Substitutions in a minibinder for a Paracoccus AsnC family regulator

The target is an AsnC family transcriptional regulator from Paracoccus.

Target sequence: MRAVFVQFRCEPGRTYQVAEAIYDREVVSELYSTSGDFDLIAKVYIPEDQDVGRFLSDRLFDIPHISRTLTTMTFRAF

Starting binder sequence: SKKAEAILTVEFDKNGNATASATVYLKTSDGKILKASKSRTFKNQKDMSEVLAIAKKLAEELLEILEKEDQ

This is the structural model for those sequences.
Amino acid sequence: MRAVFVQFRCEPGRTYQVAEAIYDREVVSELYSTSGDFDLIAKVYIPEDQDVGRFLSDRLFDIPHISRTLTTMTFRAF
Amino acid sequence: SKKAEAILTVEFDKNGNATASATVYLKTSDGKILKASKSRTFKNQKDMSEVLAIAKKLAEELLEILEKEDQ
Repeated sequence: MRAVFVQFRCEPGRTYQVAEAIYDREVVSELYSTSGDFDLIAKVYIPEDQDVGRFLSDRLFDIPHISRTLTTMTFRAF
Repeated sequence: SKKAEAILTVEFDKNGNATASATVYLKTSDGKILKASKSRTFKNQKDMSEVLAIAKKLAEELLEILEKEDQ
């Protein structure tokens, strides 16, 4: 399992609705509300044999009322 | 072989604007850390896998630059 961090900016007044939808997709281990440029941050575990962009698009990014996302990944090379 | 780390970010908005970014760190054998960053912005991009592939390509280019700098 690989961890990826996703931050979400939500349409005004929709943060609870988006957070509930994120939880209902059962792909996040941790979800927090934040202050600043984004409203939510999620830690998402993705199987290492799956394409990260497709996984996130299929499971999370179709949720309505999201205005922006920022996905952060880290890699180490040997 | 040298140790390198890359941080990739991909941002999307609902209007199809996307930004692919990469930052690469290379730790040299004498303990020095080299760093480089690059980003690209796209309009009308909806495919996260394509934007992420660009971020990975940016990281590969940056690593080549840092490896030459280390020589």

All structures and outcomes here are computed predictions, plausible but not verified by measurement.

Binder glutamate 5 to glutamine plus serine 49 to asparagine: good idea or bad idea for binding? In the starting design, the first baseline, Glu5 rests against target Arg76, and Ser49 hydrogen-bonds to target Asp51 and the backbone of target Arg54.

Result: Bad idea; predicted binding drops sharply. The mutant cannot be placed reliably on the target, so neither substitution can be singled out.

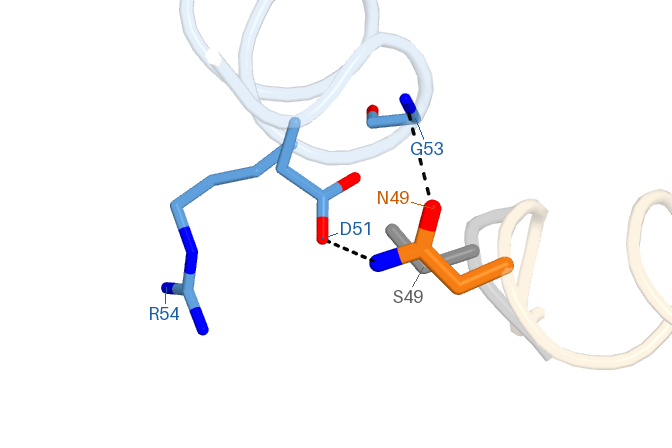
Serine 49 to asparagine, with the old side chain gray, the new one orange, and target Asp51, Gly53 and Arg54 blue. Throughout, dashed lines are the polar contacts of just the one model drawn; the text follows the consensus of the predictions, so the two can differ.

Would you estimate that glutamate 5 to methionine with glutamate 11 to alanine strengthens, weakens or preserves binding? Both lie on the binder's first strand, where Glu5 meets target Arg76, and Glu11 forms a salt bridge with target Arg68 and touches target Leu70.

Result: Weakens it greatly, by this prediction. Both new residues only graze the target, and binder Ala4 loses its backbone hydrogen bond to target Ala77. The target's arginines probably favor acidic partners.

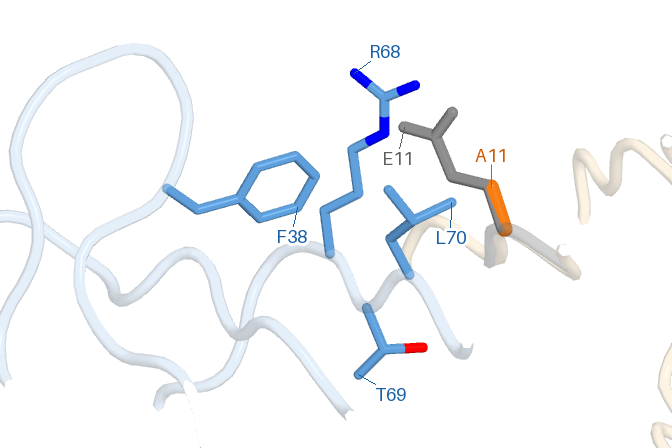
Glutamate 11 to alanine, beside target Arg68, Thr69 and Leu70.

What happens to binding with glutamate 5 to leucine and methionine 48 to serine? Glu5 touches target Arg76, while Met48, on the binder's helix, nestles among target Gly53, Leu56, Phe61 and Thr71.

Result: It is predicted to go far down, and no dependable bound structure emerges. Small, polar serine may suit that largely nonpolar patch poorly, though losing Glu5 could also matter.

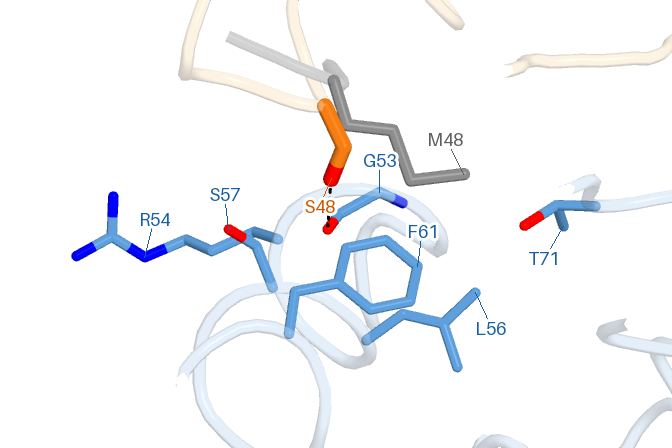
Methionine 48 to serine, among target Gly53, Leu56, Phe61 and Thr71.

Is lysine 2 to arginine with phenylalanine 12 to glutamine a good or bad idea? Lys2, in the binder's opening loop, brushes target Ala77 and Phe78, and Phe12, on the first strand, pairs its backbone with target Thr69.

Result: Good idea; predicted affinity rises, and this mutant becomes the baseline. Gln12 keeps the backbone bond and Arg2 only skims target Ala77, so the contacts do not explain the gain.

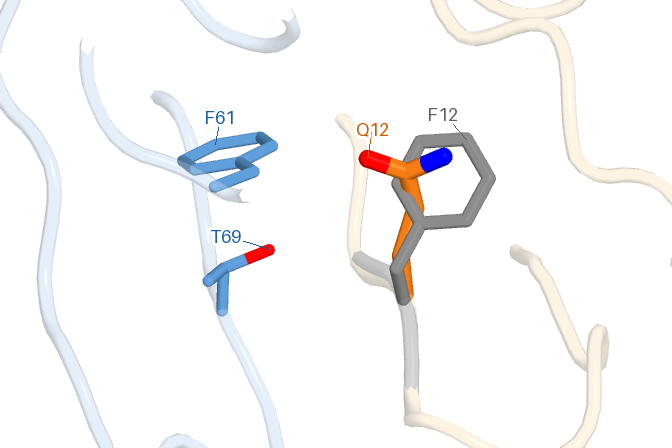
Phenylalanine 12 to glutamine, near target Phe61 and Thr69.

Does combining leucine 8 to aspartate, serine 49 to alanine and leucine 52 to methionine strengthen, weaken or preserve binding? Strand residue Leu8 shares a backbone bond with target Met73 and leans on target Phe75. On the helix, Ser49 bonds to target Asp51 and Arg54, and Leu52 touches target Val52 and Met73.

Result: Weakens it severely, as modelled, leaving no trustworthy placement. A charge beside target Phe75 is a plausible cause, as is the loss of the serine hydroxyl.

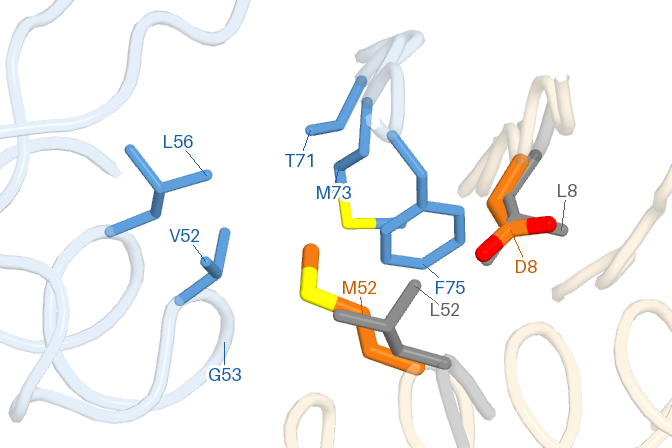
Leucine 52 to methionine and leucine 8 to aspartate, with target Val52, Met73 and Phe75.

How does binding respond to glutamate 5 to aspartate and leucine 8 to alanine? In this baseline, Glu5 forms a salt bridge with target Arg76, and Leu8 lies against target Phe75.

Result: It is expected to fall steeply. Asp5 hardly reaches target Arg76, which now has the like-charged binder Arg2 nearby. Ala8 keeps its backbone bond and still meets target Phe75, but presumably covers less of the ring.

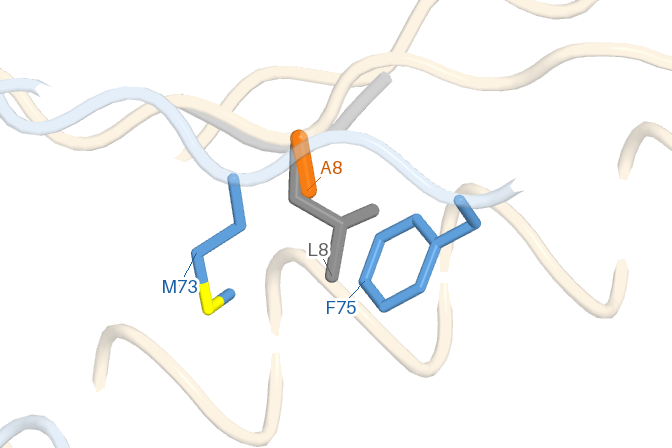
Leucine 8 to alanine, beside target Met73 and Phe75.

Serine 1 to valine, leucine 52 to serine and glutamate 60 to arginine: good idea or bad? Ser1 makes a backbone bond with target Phe78, which helix residue Glu60 grazes, and Leu52 covers target Val52 and Met73.

Result: Bad idea; computed binding drops a long way, with no reliable bound arrangement. Removing the leucine's nonpolar contact may be responsible, but its effect is not isolated.

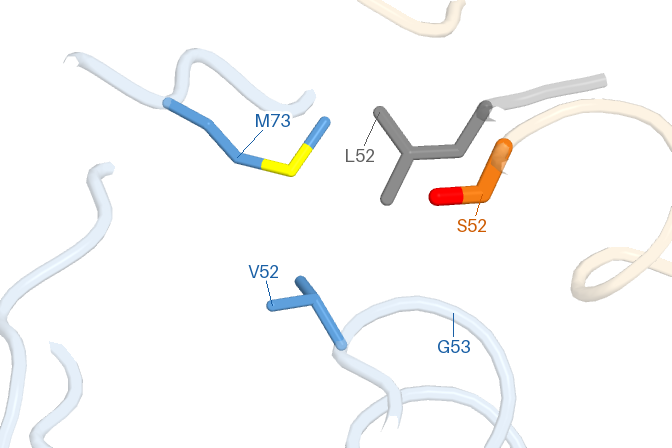
Leucine 52 to serine, facing target Val52, Gly53 and Met73.

What is your estimate for glutamate 5 to aspartate, valine 10 to alanine and leucine 52 to phenylalanine: stronger, weaker or preserved binding? Glu5 pairs with target Arg76, Val10 bonds to the backbone of target Thr71, and Leu52 meets target Val52 and Met73.

Result: Much weaker, by this prediction. Asp5 keeps the salt bridge and Ala10 the backbone bond. Phe52 adds contact with target Gly53 and Thr71, but binder Met48 loses target Leu56 and Thr71, suggesting that the ring crowds its neighbor.

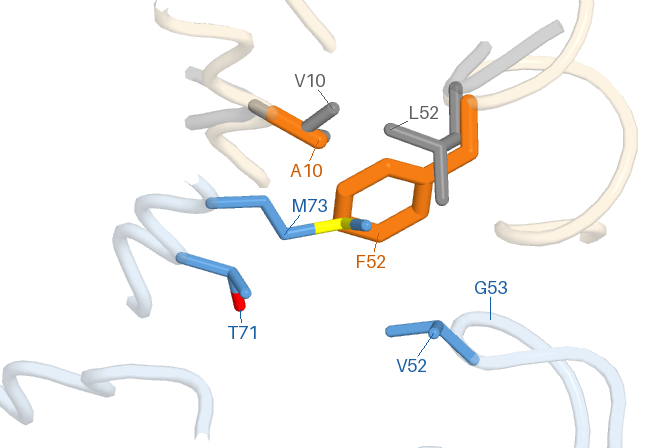
Leucine 52 to phenylalanine and valine 10 to alanine, with target Val52, Gly53, Thr71 and Met73.

What happens to binding with lysine 3 to serine, alanine 6 to isoleucine and leucine 26 to tyrosine? Ala6 pairs its backbone with target Phe75 and touches target Phe78. Lys3, on the first strand, and Leu26, on the second, have no lasting target contact.

Result: It is predicted to go up, and all three substitutions enter the baseline. Ile6 presses against target Phe75 and Ala77, while binder Tyr26, Arg2 and Ala4 gather around target Phe78, with Ala4 adding a backbone bond. Ser3 makes only glancing contact. Better burial of the target's nonpolar tail probably helps.

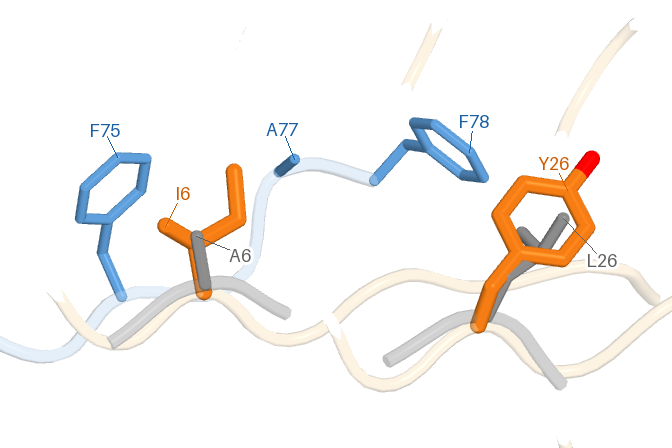
Alanine 6 to isoleucine and leucine 26 to tyrosine, with target Phe75, Ala77 and Phe78.

Is tyrosine 26 to leucine plus methionine 48 to phenylalanine a good or bad idea? Tyr26 rests on target Phe78, and Met48 on target Gly53, Leu56, Phe61 and Thr71.

Result: Neither, really. Predicted binding holds about steady, and the baseline stays. Both replacements keep those contacts; binder Leu63 gains target Phe78, and binder Ser49 loses its bond to target Asp51. Tyrosine itself seems not to be essential.

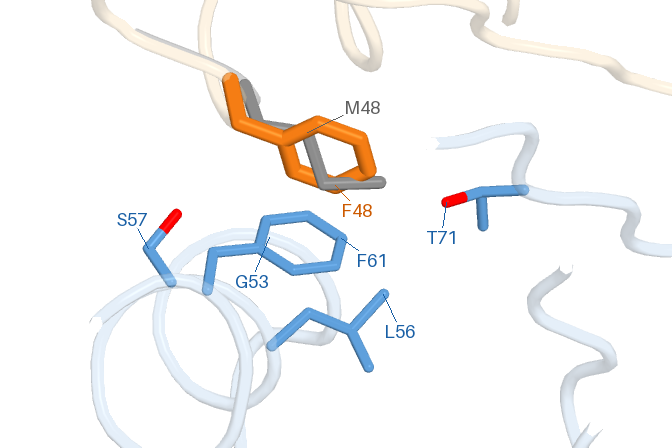
Methionine 48 to phenylalanine, among target Gly53, Leu56, Phe61 and Thr71.

Would serine 3 to glutamate, isoleucine 6 to valine and leucine 63 to asparagine strengthen, weaken or preserve binding? Ile6 contacts target Phe75 and Ala77, while Ser3 and helix residue Leu63 lightly touch the target's tail.

Result: Weaken it markedly, as computed. Val6 no longer reaches target Ala77, Glu3 only brushes it, and Asn63 has no stable contact. Binder Arg2, Ala4 and Tyr26 stop enclosing target Phe78, which may account for the decline.

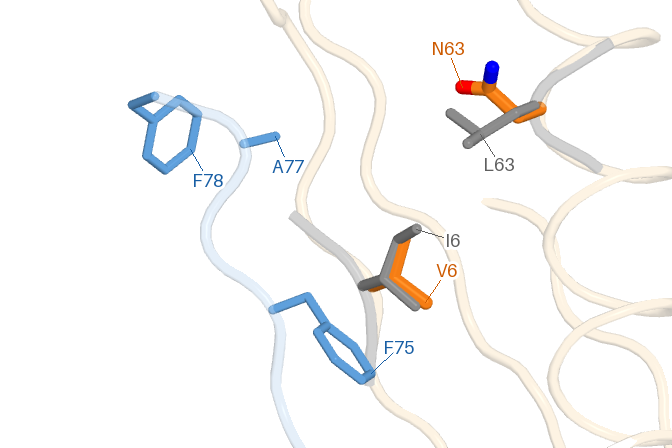
Isoleucine 6 to valine and leucine 63 to asparagine, with target Phe75, Ala77 and Phe78.

Where does binding go with threonine 9 to serine, glutamate 11 to proline and aspartate 13 to asparagine? Along the first strand, Thr9 touches target Thr72, Glu11 meets target Arg68 and Leu70, and Asp13 lies against the same arginine.

Result: It is expected to go down. Pro11 retains target Leu70 but not the salt bridge, and Ser9 makes only faint contact. Asn13 hydrogen-bonds to target Arg68, apparently too little to compensate.

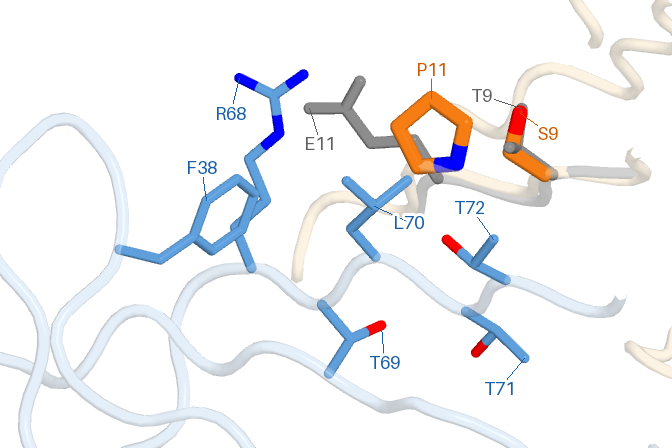
Glutamate 11 to proline and threonine 9 to serine, with target Arg68, Leu70 and Thr72.

Methionine 48 to valine with leucine 52 to isoleucine: good idea or bad? Met48 spans target Gly53, Leu56, Phe61 and Thr71, and Leu52 meets target Val52 and Met73.

Result: Neither; modelled binding is about level, and the baseline is unchanged. Val48 reaches only target Gly53 and Phe61, while Ile52 keeps the leucine's partners. Nonpolar character may matter more here than exact shape.

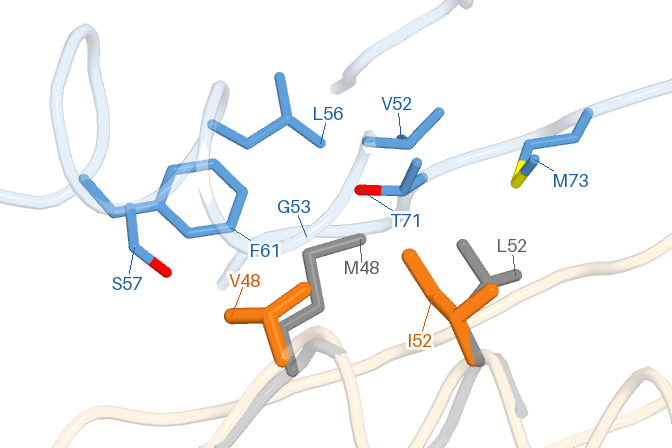
Methionine 48 to valine and leucine 52 to isoleucine, with target Val52, Gly53, Phe61 and Met73.

Do you expect glutamate 5 to leucine with leucine 8 to asparagine to strengthen, weaken or preserve binding? Glu5 bridges to target Arg76, and Leu8 sits against target Phe75.

Result: Weakens it heavily, by this prediction, with no convincing bound structure. Both may be mismatches, since leucine cannot form a salt bridge and asparagine brings a polar amide to a nonpolar surface.

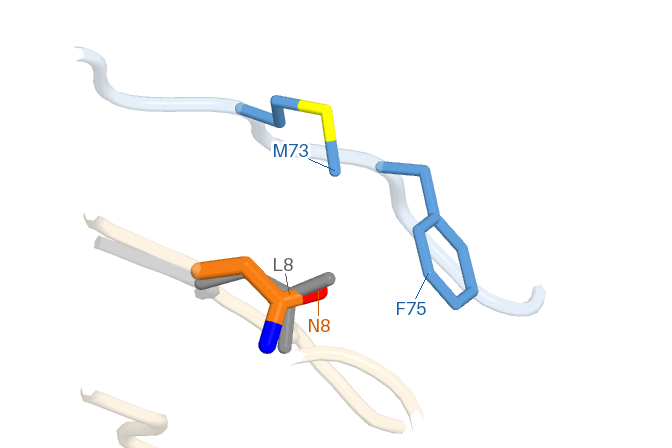
Leucine 8 to asparagine, beside target Met73 and Phe75.

What happens to binding in the mutant carrying arginine 2 to serine and methionine 48 to phenylalanine? Arg2 lies on target Phe78, and Met48 fills the patch around target Leu56 and Phe61.

Result: It is predicted to go down. Phe48 keeps the methionine's contacts, but Ser2 scarcely meets target Phe78, and binder Ala4 and Tyr26 lose hold of it. Since Phe48 is tolerated in an earlier mutant, losing Arg2 is the likelier cause.

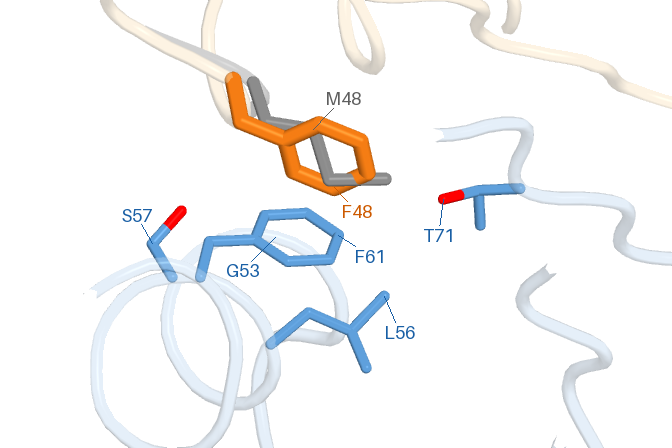
Methionine 48 to phenylalanine, with target Gly53, Leu56, Ser57, Phe61 and Thr71.

Is it a good or bad idea to combine alanine 4 to valine, leucine 8 to phenylalanine and threonine 9 to asparagine? Ala4 makes backbone bonds with target Ala77 and Phe78, Leu8 touches target Phe75, and Thr9 touches target Thr72.

Result: Bad idea; predicted binding plunges despite new contacts. Phe8 also leans on target Met73, and Asn9 hydrogen-bonds to target Thr72. However, binder Val4 and Arg2 lose target Phe78, and the side chain of binder Ile6 leaves target Phe75 and Ala77. The added bulk may disturb the strand's fit.

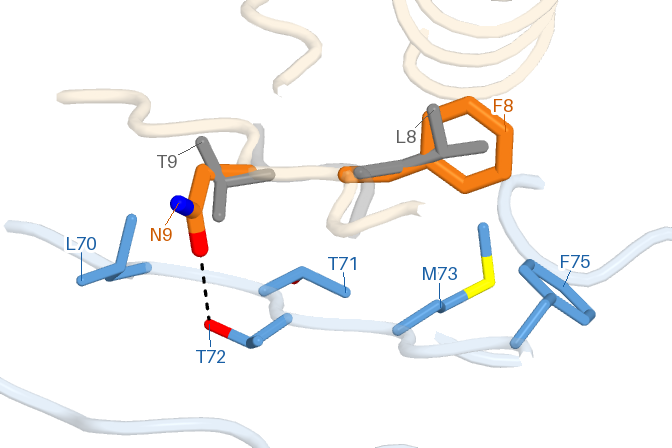
Leucine 8 to phenylalanine and threonine 9 to asparagine, with target Leu70, Thr72, Met73 and Phe75.

By your estimate, does alanine 4 to glutamate with threonine 9 to serine strengthen, weaken or preserve binding? Ala4 is tucked against target Phe78, and Thr9 against target Thr72.

Result: Weakens it substantially, as modelled. Glu4 contacts target Ala77 but loses target Phe78, as do binder Arg2 and Tyr26, and Ser9 only skims the target. Like valine, glutamate may be too large for position 4.

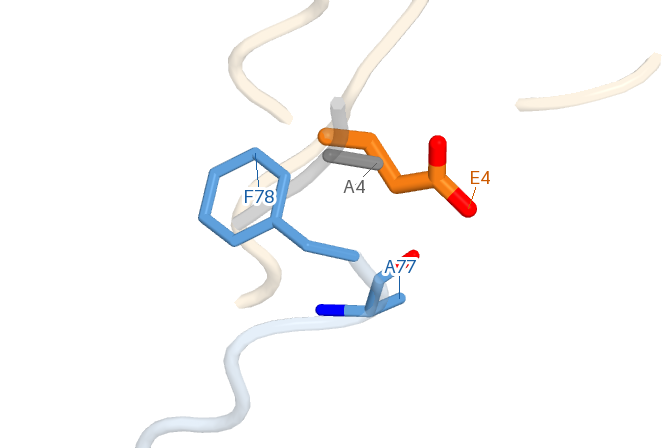
Alanine 4 to glutamate, beside target Ala77 and Phe78.

How does binding change with lysine 14 to proline and leucine 63 to alanine? Loop residue Lys14 forms a salt bridge with target Glu11 and a backbone bond with target Ser67, while Leu63 grazes target Ala77 and Phe78.

Result: It is expected to decline. Pro14 touches target Ser67 but, lacking both a charge and a backbone NH, makes neither interaction, which probably contributes. Ala63 has no lasting contact.

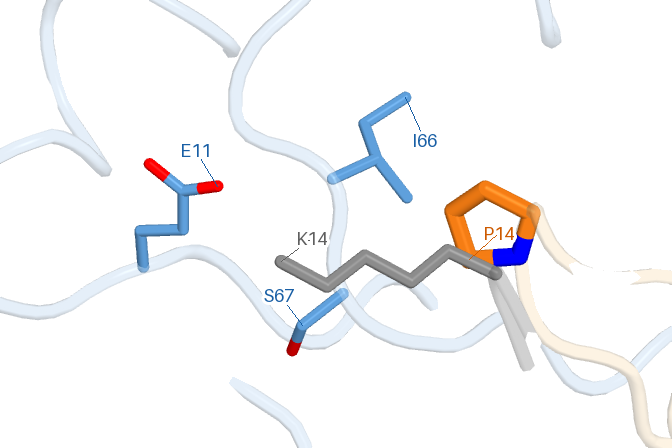
Lysine 14 to proline, near target Glu11, Ile66 and Ser67.

Binder glutamate 11 to lysine, tyrosine 26 to isoleucine and leucine 52 to histidine: good idea or bad? Glu11 pairs with target Arg68, Tyr26 touches target Phe78, and Leu52 covers target Val52 and Met73.

Result: Bad idea; computed binding drops sharply. Lys11 puts positive charge beside target Arg68, Ile26 loses target Phe78, and His52 trades target Met73 for target Gly53 and Thr71. Repulsion and poorer nonpolar contact may both play a part.

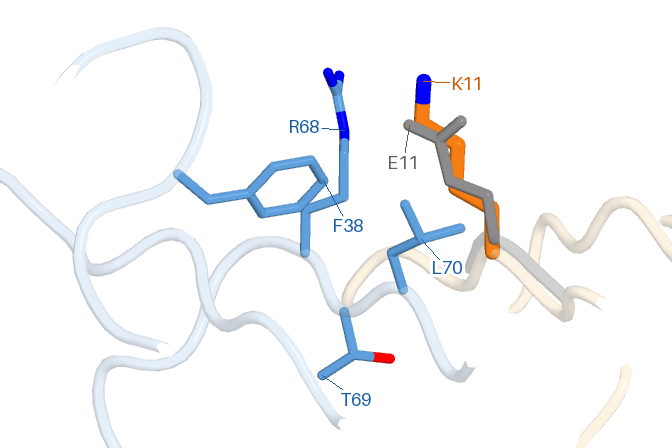
Glutamate 11 to lysine, with target Phe38, Arg68, Thr69 and Leu70.

The best design carries lysine 2 to arginine, lysine 3 to serine, alanine 6 to isoleucine, phenylalanine 12 to glutamine and leucine 26 to tyrosine. It is predicted to bind far better than the start, with a confidently modelled interface.

Final binder sequence: SRSAEIILTVEQDKNGNATASATVYYKTSDGKILKASKSRTFKNQKDMSEVLAIAKKLAEELLEILEKEDQ

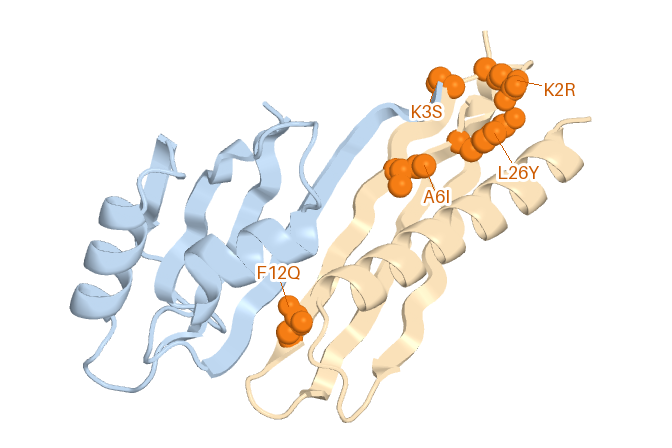
The final complex, with the target pale blue, the binder pale orange and side chains that differ from the start as orange spheres.

The predictions favor a binder whose residues 4 to 14 pair backbone to backbone with the target from Ser67 to Phe78. Along that stretch, they favor complementary charges: binder Glu5 for target Arg76, binder Glu11 for target Arg68, and binder Lys14 for target Glu11. Binder Thr9 suits target Thr72. Around target Phe75, Ala77 and Phe78, the preferred binder has Arg2, a small Ala4, nonpolar Ile6 and Leu8, and tyrosine or leucine at 26, with Leu63 nearby. On the helix, position 48 accepts methionine, phenylalanine or valine, position 52 accepts leucine or isoleucine, and Ser49 supplies hydrogen bonds.

The predictions disfavor removing or reversing the paired charges, shortening Glu5, enlarging Ala4, replacing Leu8, and placing polar residues at 48 or 52, a ring at 52, or proline at 11 or 14. Because every mutant combines substitutions, these preferences are inferences. A recurring pattern is that mutants that loosen the enclosure of target Phe78 are predicted to bind worse, even when they gain contacts elsewhere.